The target was a putative phage metallopeptidase domain-containing protein from Thermoprotei.

Target sequence: MIKYVRSRDGEDLLRDIVIILGLDYINLDRVRVVYSYGAKSKAIARIWAVPKIVIETFNLEPLYVIELVSERFDRLSNEDKIKVMIHEILHIPYKFSGGLRAHGRKVNSREVNKLYKKYIKLKEKRI

Starting antibody Fv, each chain numbered sequentially: VH: QVQLVQSGAEMKKPGASVKVSCKASGYTFTYSLIHWVRQAPGQGLEWMGWISFGSGDTNYAQKFQDWVTMTRDTSINTAYMELRLRSDDTAVYYCARSWDYYTSQIFFDWGQGTLVTVSS VL: DIQMTQSPSFLSASVGDRVTITCRASQGIDIFVAWYQQKPGKAPKLLIYADDLLRRGVPSRFGGSGSGTEFTLTISSLQPEDFATYYCQQHYRLPLTFGPGTKVEIK

Backbone model:
């Protein structure tokens, strides 16, 4: 049975990335991060969205959950943890409208690496 | 949509003070520095300083250090800039939001501006 | 203090033209430049920060480049709504400073 546990350190990382990269279209109150245990996924992380048909039919606001597959995610370096989180964030649509962006020109390893380098540079500059 | 709404235009004499308000709608200032930037008629942009909405800490440009006071009221999500006016302080005064960590020096959102006219 | 300069001060161009505006810093500021658009009677609007990161909702025809002391804003195909004054700003060190602006007029 898969167990999901709210990830405080994952939500801190999400907040840090969103703030540092200036991704102000992301409503941090509507994105959660969980660890999963016992998942049979080959993925390191996954993002879940309330389906658009549910949002539209019930006149809801979008909600997202980023799942960190504990068995694979916990062993990553800090750099790779940041890159994985950036990758999941890139699936969130620019309008914060519900649903997920597919892999392509805007969700790929090259874009993740570009944003990671900017994240490190911006992190060097603090008040 | 995030909006910063400023108080209305003011006409003042030299030696008076003005207090301009800046209220957020659509979000709270929790992660924000609030900057004040002015623009004299036909001129460019001049940074005056910032206030951390969370802590209340301030950092003023040296030119304004003895003339400006920045405050905030967390209960109504509002920042204030008070300036002791001189004859050359006619300008549009803008508030602008940044985030209070690593993007603290980038102006993501701007208020509509408040014209302060100083006439002798 | 870090002084920012811009060139040209004025530029007249037609719809569809590629427009390039240059900003120079008096000392090295790495990638820490932002660009703002301001229309008459309006507040500035953030276009680009950290050299080449576009703010959400900014059209892809806007691009930034540069490093160190020289930076450019490019509009790949000028549109009628791009008639405005453009300011660069260093976000490297306090006090924060802006370039003097470049006014873009449409022929």

All structures and binding effects described here were predicted by computation, and none should be taken as an experimental result.

## Trial 1: L:Asp30

Serine in place of L:Asp30 left the ranking essentially unchanged. (H: and L: mark the binder's heavy and light chains; unprefixed residues are the target's.) This CDR-L1 aspartate had formed a salt bridge with Lys121, which serine only grazed. The bridge seemed dispensable, although shifts in heavy-chain contacts may have offset its loss. The starting design remained the parent, the best design so far.

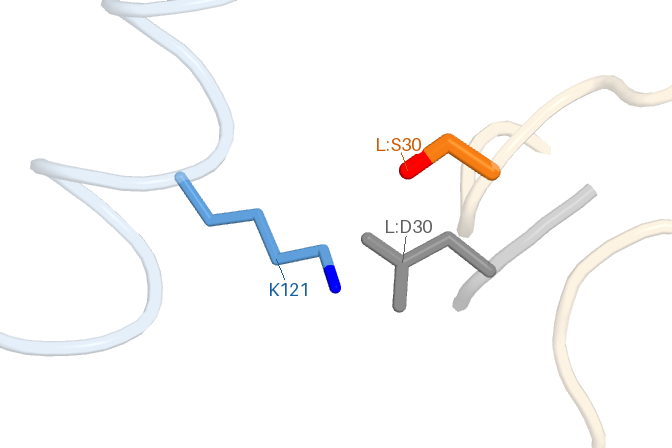
Serine in place of L:Asp30 near Lys121, with the old side chain gray, the new one orange and target residues blue. Throughout, dashed lines are the polar contacts of just the one model drawn; the text follows the consensus of the predictions, so the two can differ.

## Trial 2: L:Leu53

Arginine in place of L:Leu53 ranked far lower and was dropped. The CDR-L2 leucine had rested against Lys118, whose long hydrocarbon stem suits a nonpolar neighbor. The variant yielded no reliable bound structure, but a positive charge beside this lysine-rich helix was plausibly repelled.

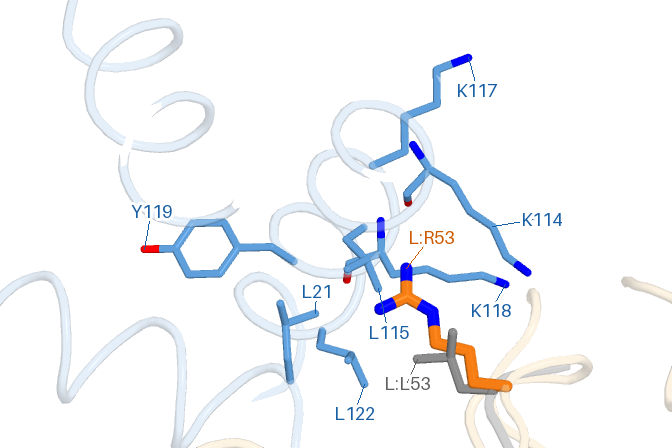
Arginine in place of L:Leu53, overlaid on the parent's pose near Lys114, Lys117 and Lys118.

## Trial 3: H:Ile106, L:Phe32 and L:Arg55

Threonine in place of H:Ile106, tyrosine in place of L:Phe32 and histidine in place of L:Arg55 were together computed to be favorable, giving a new parent. In CDR-L2, histidine traded a salt bridge with Asp24 for a hydrogen bond and close packing, while H:Arg97 gained a hydrogen bond to that residue's backbone. The tyrosine kept Leu122 and Lys125 but lost Lys121, and H:106 made no lasting contact in either form. A better fit around Asp24 may have helped, though no replacement was tested alone.

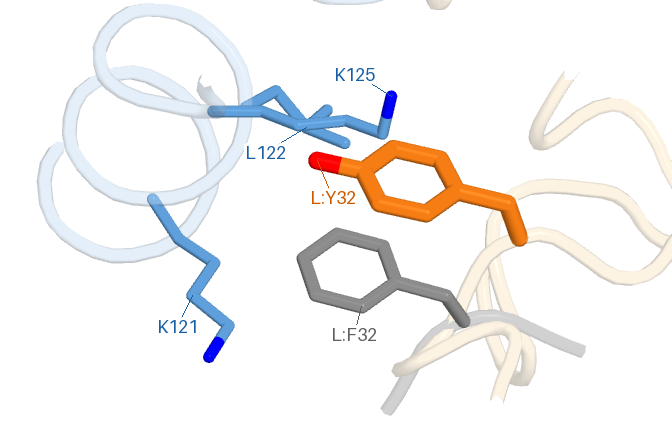
Tyrosine in place of L:Phe32, with Lys121, Leu122 and Lys125.

## Trial 4: H:Ser104

With arginine in place of H:Ser104, the design was predicted to bind far more weakly, and the parent stayed. This CDR-H3 serine had hydrogen-bonded to the backbone of Ile19. No dependable pose emerged for the variant; arginine was probably too long for a position so close to the target's main chain.

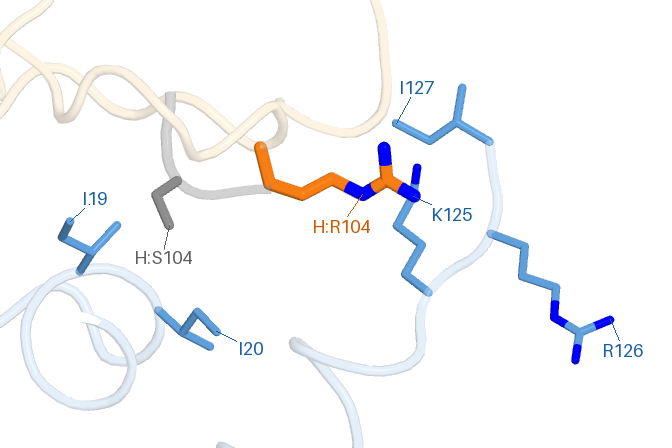
Arginine in place of H:Ser104, overlaid on the parent's pose near Ile19, Ile20 and Arg126.

## Trial 5: H:Tyr101, H:Phe108 and L:Asp52

Phenylalanine in place of H:Tyr101, tyrosine in place of H:Phe108 and glutamate in place of L:Asp52 ranked much lower and were discarded. In the parent, H:Tyr101 had covered Ile19 and Ile20, H:Phe108 had lain against Gly22 and Asp24, and L:Asp52 had paired with Lys118. Each replacement was conservative, yet the complex could not be modelled with confidence, leaving the cause unresolved.

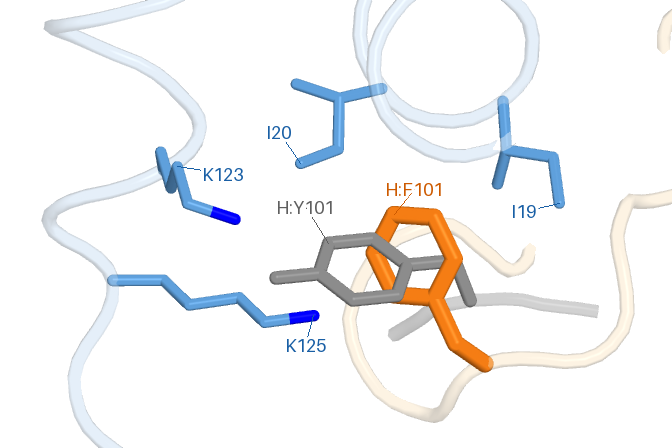
Phenylalanine in place of H:Tyr101, with Ile19, Ile20, Lys123 and Lys125.

## Trial 6: H:Thr30

Arginine in place of H:Thr30 was predicted to tighten binding and was carried forward. The CDR-H1 threonine had made no stable contact, whereas arginine reached Asp29 and formed a salt bridge. Giving an unused position the length and charge to meet an acidic loop residue apparently outweighed a lost hydrogen bond between L:Tyr92 and Lys125.

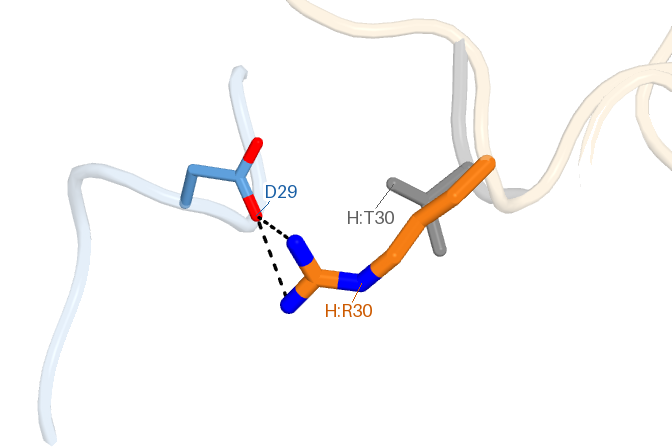
Arginine in place of H:Thr30, with Asp29.

## Trial 7: H:Trp99

Phenylalanine in place of H:Trp99 ranked higher and entered the parent. The smaller CDR-H3 ring still packed against Val18, Ile19, Gly22, Leu23 and Asp24, where a helix gives way to a loop. It lost Leu28, and H:Arg97 lost its hydrogen bond to the Asp24 backbone. The contacts therefore did not explain the gain, though phenylalanine may have fitted with less strain.

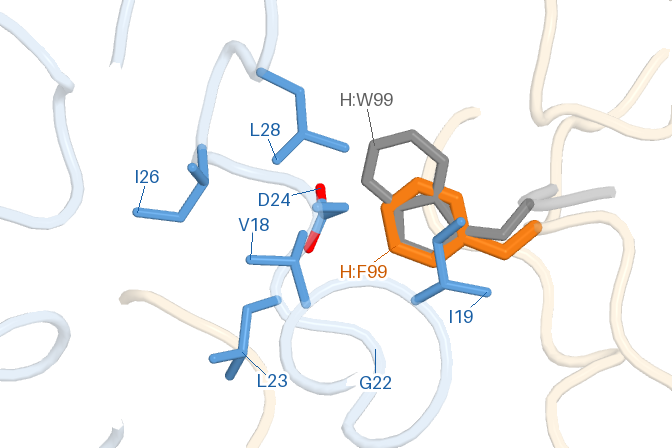
Phenylalanine in place of H:Trp99, with Val18, Ile19, Gly22, Leu23, Asp24 and Leu28.

## Trial 8: H:Tyr31, L:Ile31 and L:Tyr32

Asparagine in place of H:Tyr31, tyrosine in place of L:Ile31 and leucine in place of L:Tyr32 were computed to be strongly unfavorable, so none was kept. H:Tyr31 had spanned Arg15, Ile19 and Leu28, L:Ile31 had touched Lys121, and L:Tyr32 had met Leu122 and Lys125. Without a trustworthy pose, lost heavy-chain packing and light-chain crowding both remained possible explanations.

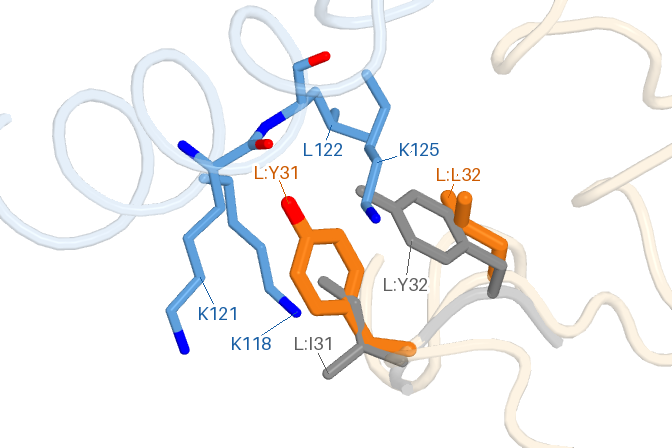
Tyrosine in place of L:Ile31 and leucine in place of L:Tyr32, with Lys118, Lys121, Leu122 and Lys125.

## Trial 9: H:Tyr102 and L:Tyr92

The pairing of phenylalanine in place of H:Tyr102 with glutamine in place of L:Tyr92 ranked lower, leaving the parent unchanged. Both tyrosines had packed against Lys125 and made hydrogen bonds there. Phenylalanine kept the packing but lost the bond to the target's backbone, and the CDR-L3 glutamine made no persistent contact. Loosening this hold with nothing in exchange probably accounted for the decline.

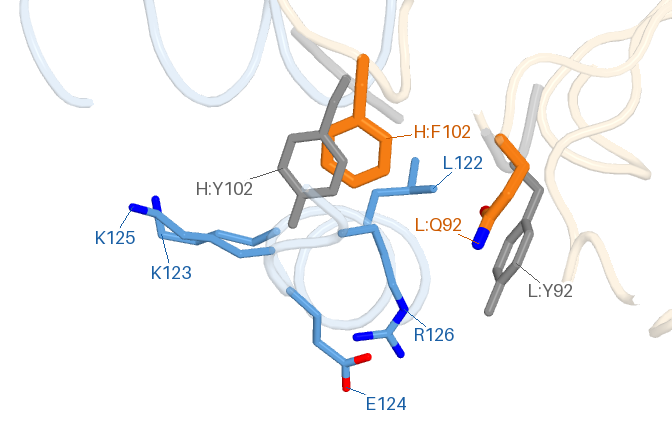
Phenylalanine in place of H:Tyr102 and glutamine in place of L:Tyr92, with Leu122 through Arg126.

## Trial 10: H:Tyr102 and L:Tyr32

Tighter binding was predicted for arginine in place of H:Tyr102 with threonine in place of L:Tyr32, and both passed into the parent. Arginine left Lys125 to pack against Glu124 and form a salt bridge with it. Threonine also gave up Lys125 and only brushed Leu122. The new charge pair was a plausible source of the gain, though its effect was not isolated.

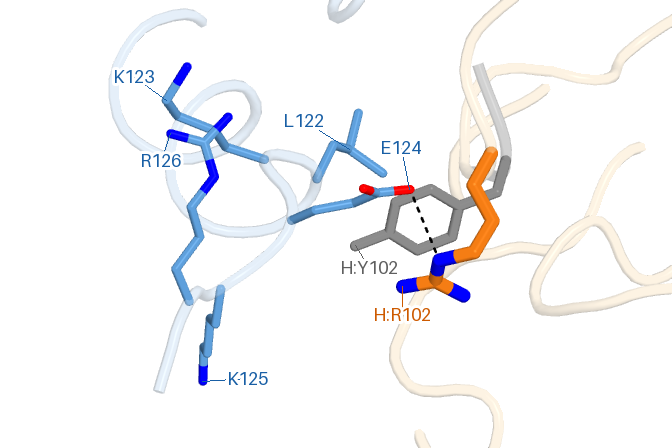
Arginine in place of H:Tyr102, with Lys123, Glu124 and Lys125.

## Trial 11: H:Tyr31, H:Phe99 and H:Tyr101

Aspartate in place of H:Tyr31, tryptophan in place of H:Phe99 and proline in place of H:Tyr101 ranked far lower and were set aside. All three parent rings had contacted Ile19, and H:Tyr101 had also hydrogen-bonded to the Glu124 backbone. The variant had no credible pose. Since earlier parents had accommodated tryptophan, losing the tyrosines, or constraining CDR-H3 with proline, seemed the likelier cause.

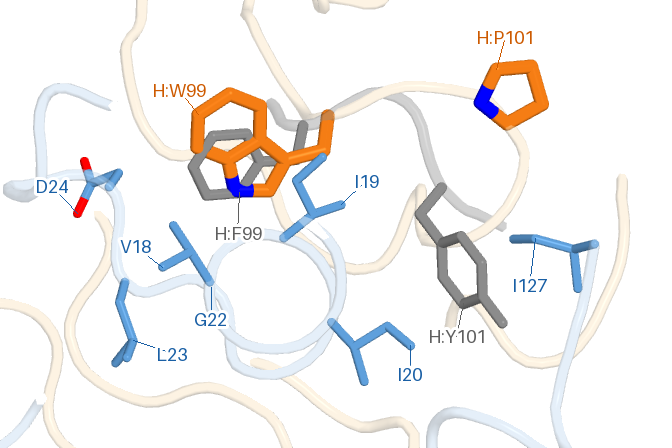
Tryptophan in place of H:Phe99 and proline in place of H:Tyr101, with Val18, Ile19, Ile20, Gly22, Leu23 and Asp24.

## Trial 12: H:Tyr31, H:Tyr101 and H:Phe108

A design with aspartate in place of H:Tyr31, lysine in place of H:Tyr101 and tyrosine in place of H:Phe108 was predicted to bind much more weakly and was not retained. Aspartate gained a salt bridge with Arg15 but abandoned Ile19 and Leu28. Lysine kept only Ile19, H:Tyr108 preserved the old contacts, and hydrogen bonds to the target's backbone disappeared elsewhere. A charge pair apparently could not compensate for the lost aromatic cover.

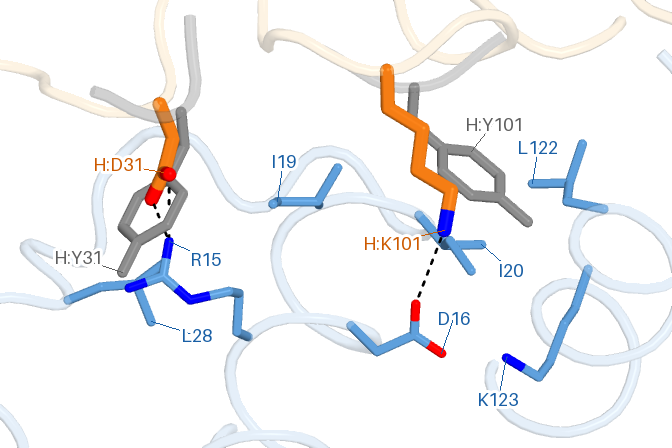
Aspartate in place of H:Tyr31 and lysine in place of H:Tyr101, with Arg15, Ile19, Ile20 and Leu28.

## Trial 13: H:Tyr31, H:Thr103 and H:Ser104

Asparagine in place of H:Tyr31, serine in place of H:Thr103 and glycine in place of H:Ser104 were computed to be highly unfavorable, and the parent stood. Asparagine touched only Ile19. Serine lost threonine's packing and hydrogen bond at Leu122, and glycine lost the bonds to the backbone of Ile19 and Ile20. Each smaller residue surrendered contacts, so the cost may have been shared.

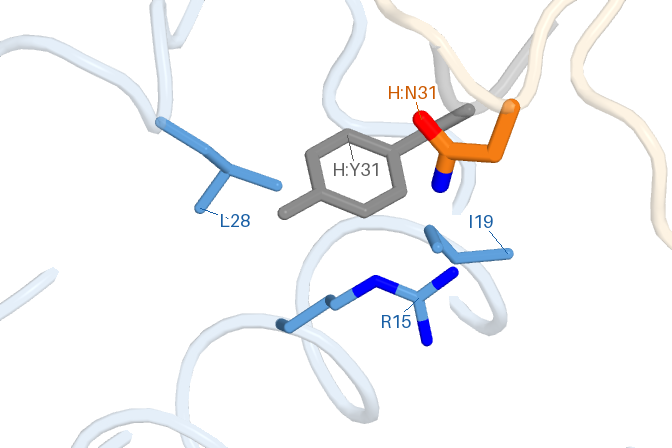
Asparagine in place of H:Tyr31, with Arg15, Ile19 and Leu28.

## Trial 14: L:Thr32 and L:Tyr49

Tryptophan in place of L:Thr32 and histidine in place of L:Tyr49 ranked far below the parent and went no further. Tryptophan added packing against Leu122, Lys125 and Arg126. The shorter histidine, however, scarcely reached Leu21 and Gly22, whose backbone the framework tyrosine had hydrogen-bonded. Heavy-chain packing on Ile19 and Ile20 also thinned, suggesting that peripheral gains could not offset central losses.

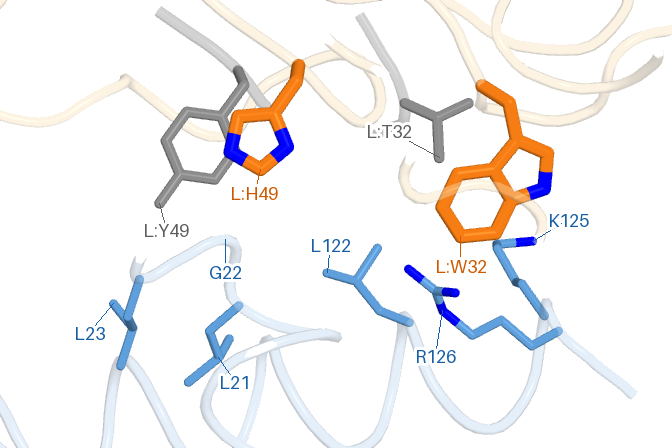
Tryptophan in place of L:Thr32 and histidine in place of L:Tyr49, with Leu21, Gly22, Leu122, Lys125 and Arg126.

## Trial 15: H:Ser104

Tyrosine in place of H:Ser104 was computed to be very unfavorable and was not adopted. The ring packed against Leu122, which H:Thr103 no longer did, and the hydrogen bonds to Ile19 and Ile20 vanished. Alongside the arginine and glycine variants, this suggested that the position needed both small size and a hydroxyl.

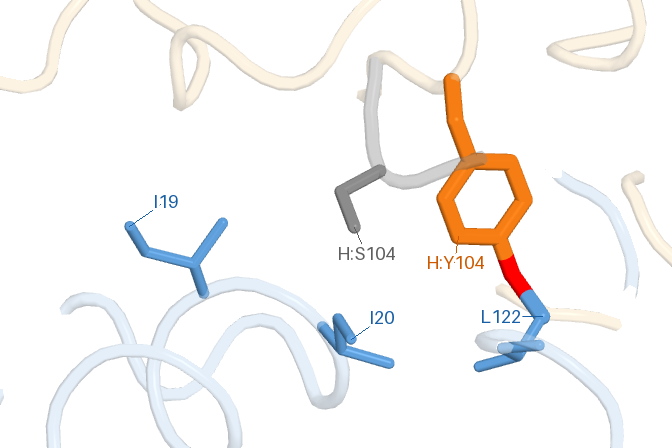
Tyrosine in place of H:Ser104, with Ile19, Ile20 and Leu122.

## The final design and the target's preferences

The design from trial 10 was the best overall and ranked far higher than the start, with a confidently predicted interface. It carried H:Arg30, H:Phe99, H:Arg102, H:Thr106, L:Thr32 and L:His55.

Final sequence: VH: QVQLVQSGAEMKKPGASVKVSCKASGYTFRYSLIHWVRQAPGQGLEWMGWISFGSGDTNYAQKFQDWVTMTRDTSINTAYMELRLRSDDTAVYYCARSFDYRTSQTFFDWGQGTLVTVSS VL: DIQMTQSPSFLSASVGDRVTITCRASQGIDITVAWYQQKPGKAPKLLIYADDLLHRGVPSRFGGSGSGTEFTLTISSLQPEDFATYYCQQHYRLPLTFGPGTKVEIK

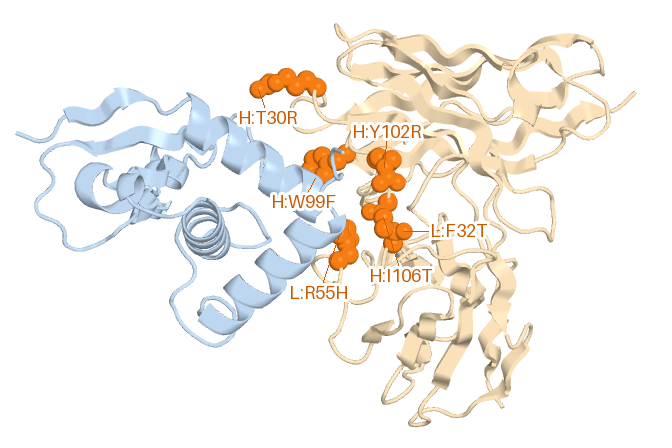
The final complex, with the target pale blue, the binder pale orange and side chains differing from the start as orange spheres.

The predictions favored aromatic cover of the target's surface around Ile19 and Gly22: tyrosine at H:31 and H:101, and phenylalanine over tryptophan at H:99. They also favored hydrogen bonds to the target's backbone from H:Ser104, H:Thr103 and L:Tyr49. Of these residues, only H:Phe99 and H:Ser104 were tested through single replacements.

Around this core, the higher-ranked designs matched charge locally, with arginine at H:30 for Asp29 and at H:102 for Glu124. H:Arg97, L:His55 and L:Arg56 surrounded Asp24, while L:Asp52 and L:Leu53 met Lys118. The predictions argued against positive charge at L:53, bulk at H:104, and trading central aromatic packing or backbone hydrogen bonds for contacts at the edge.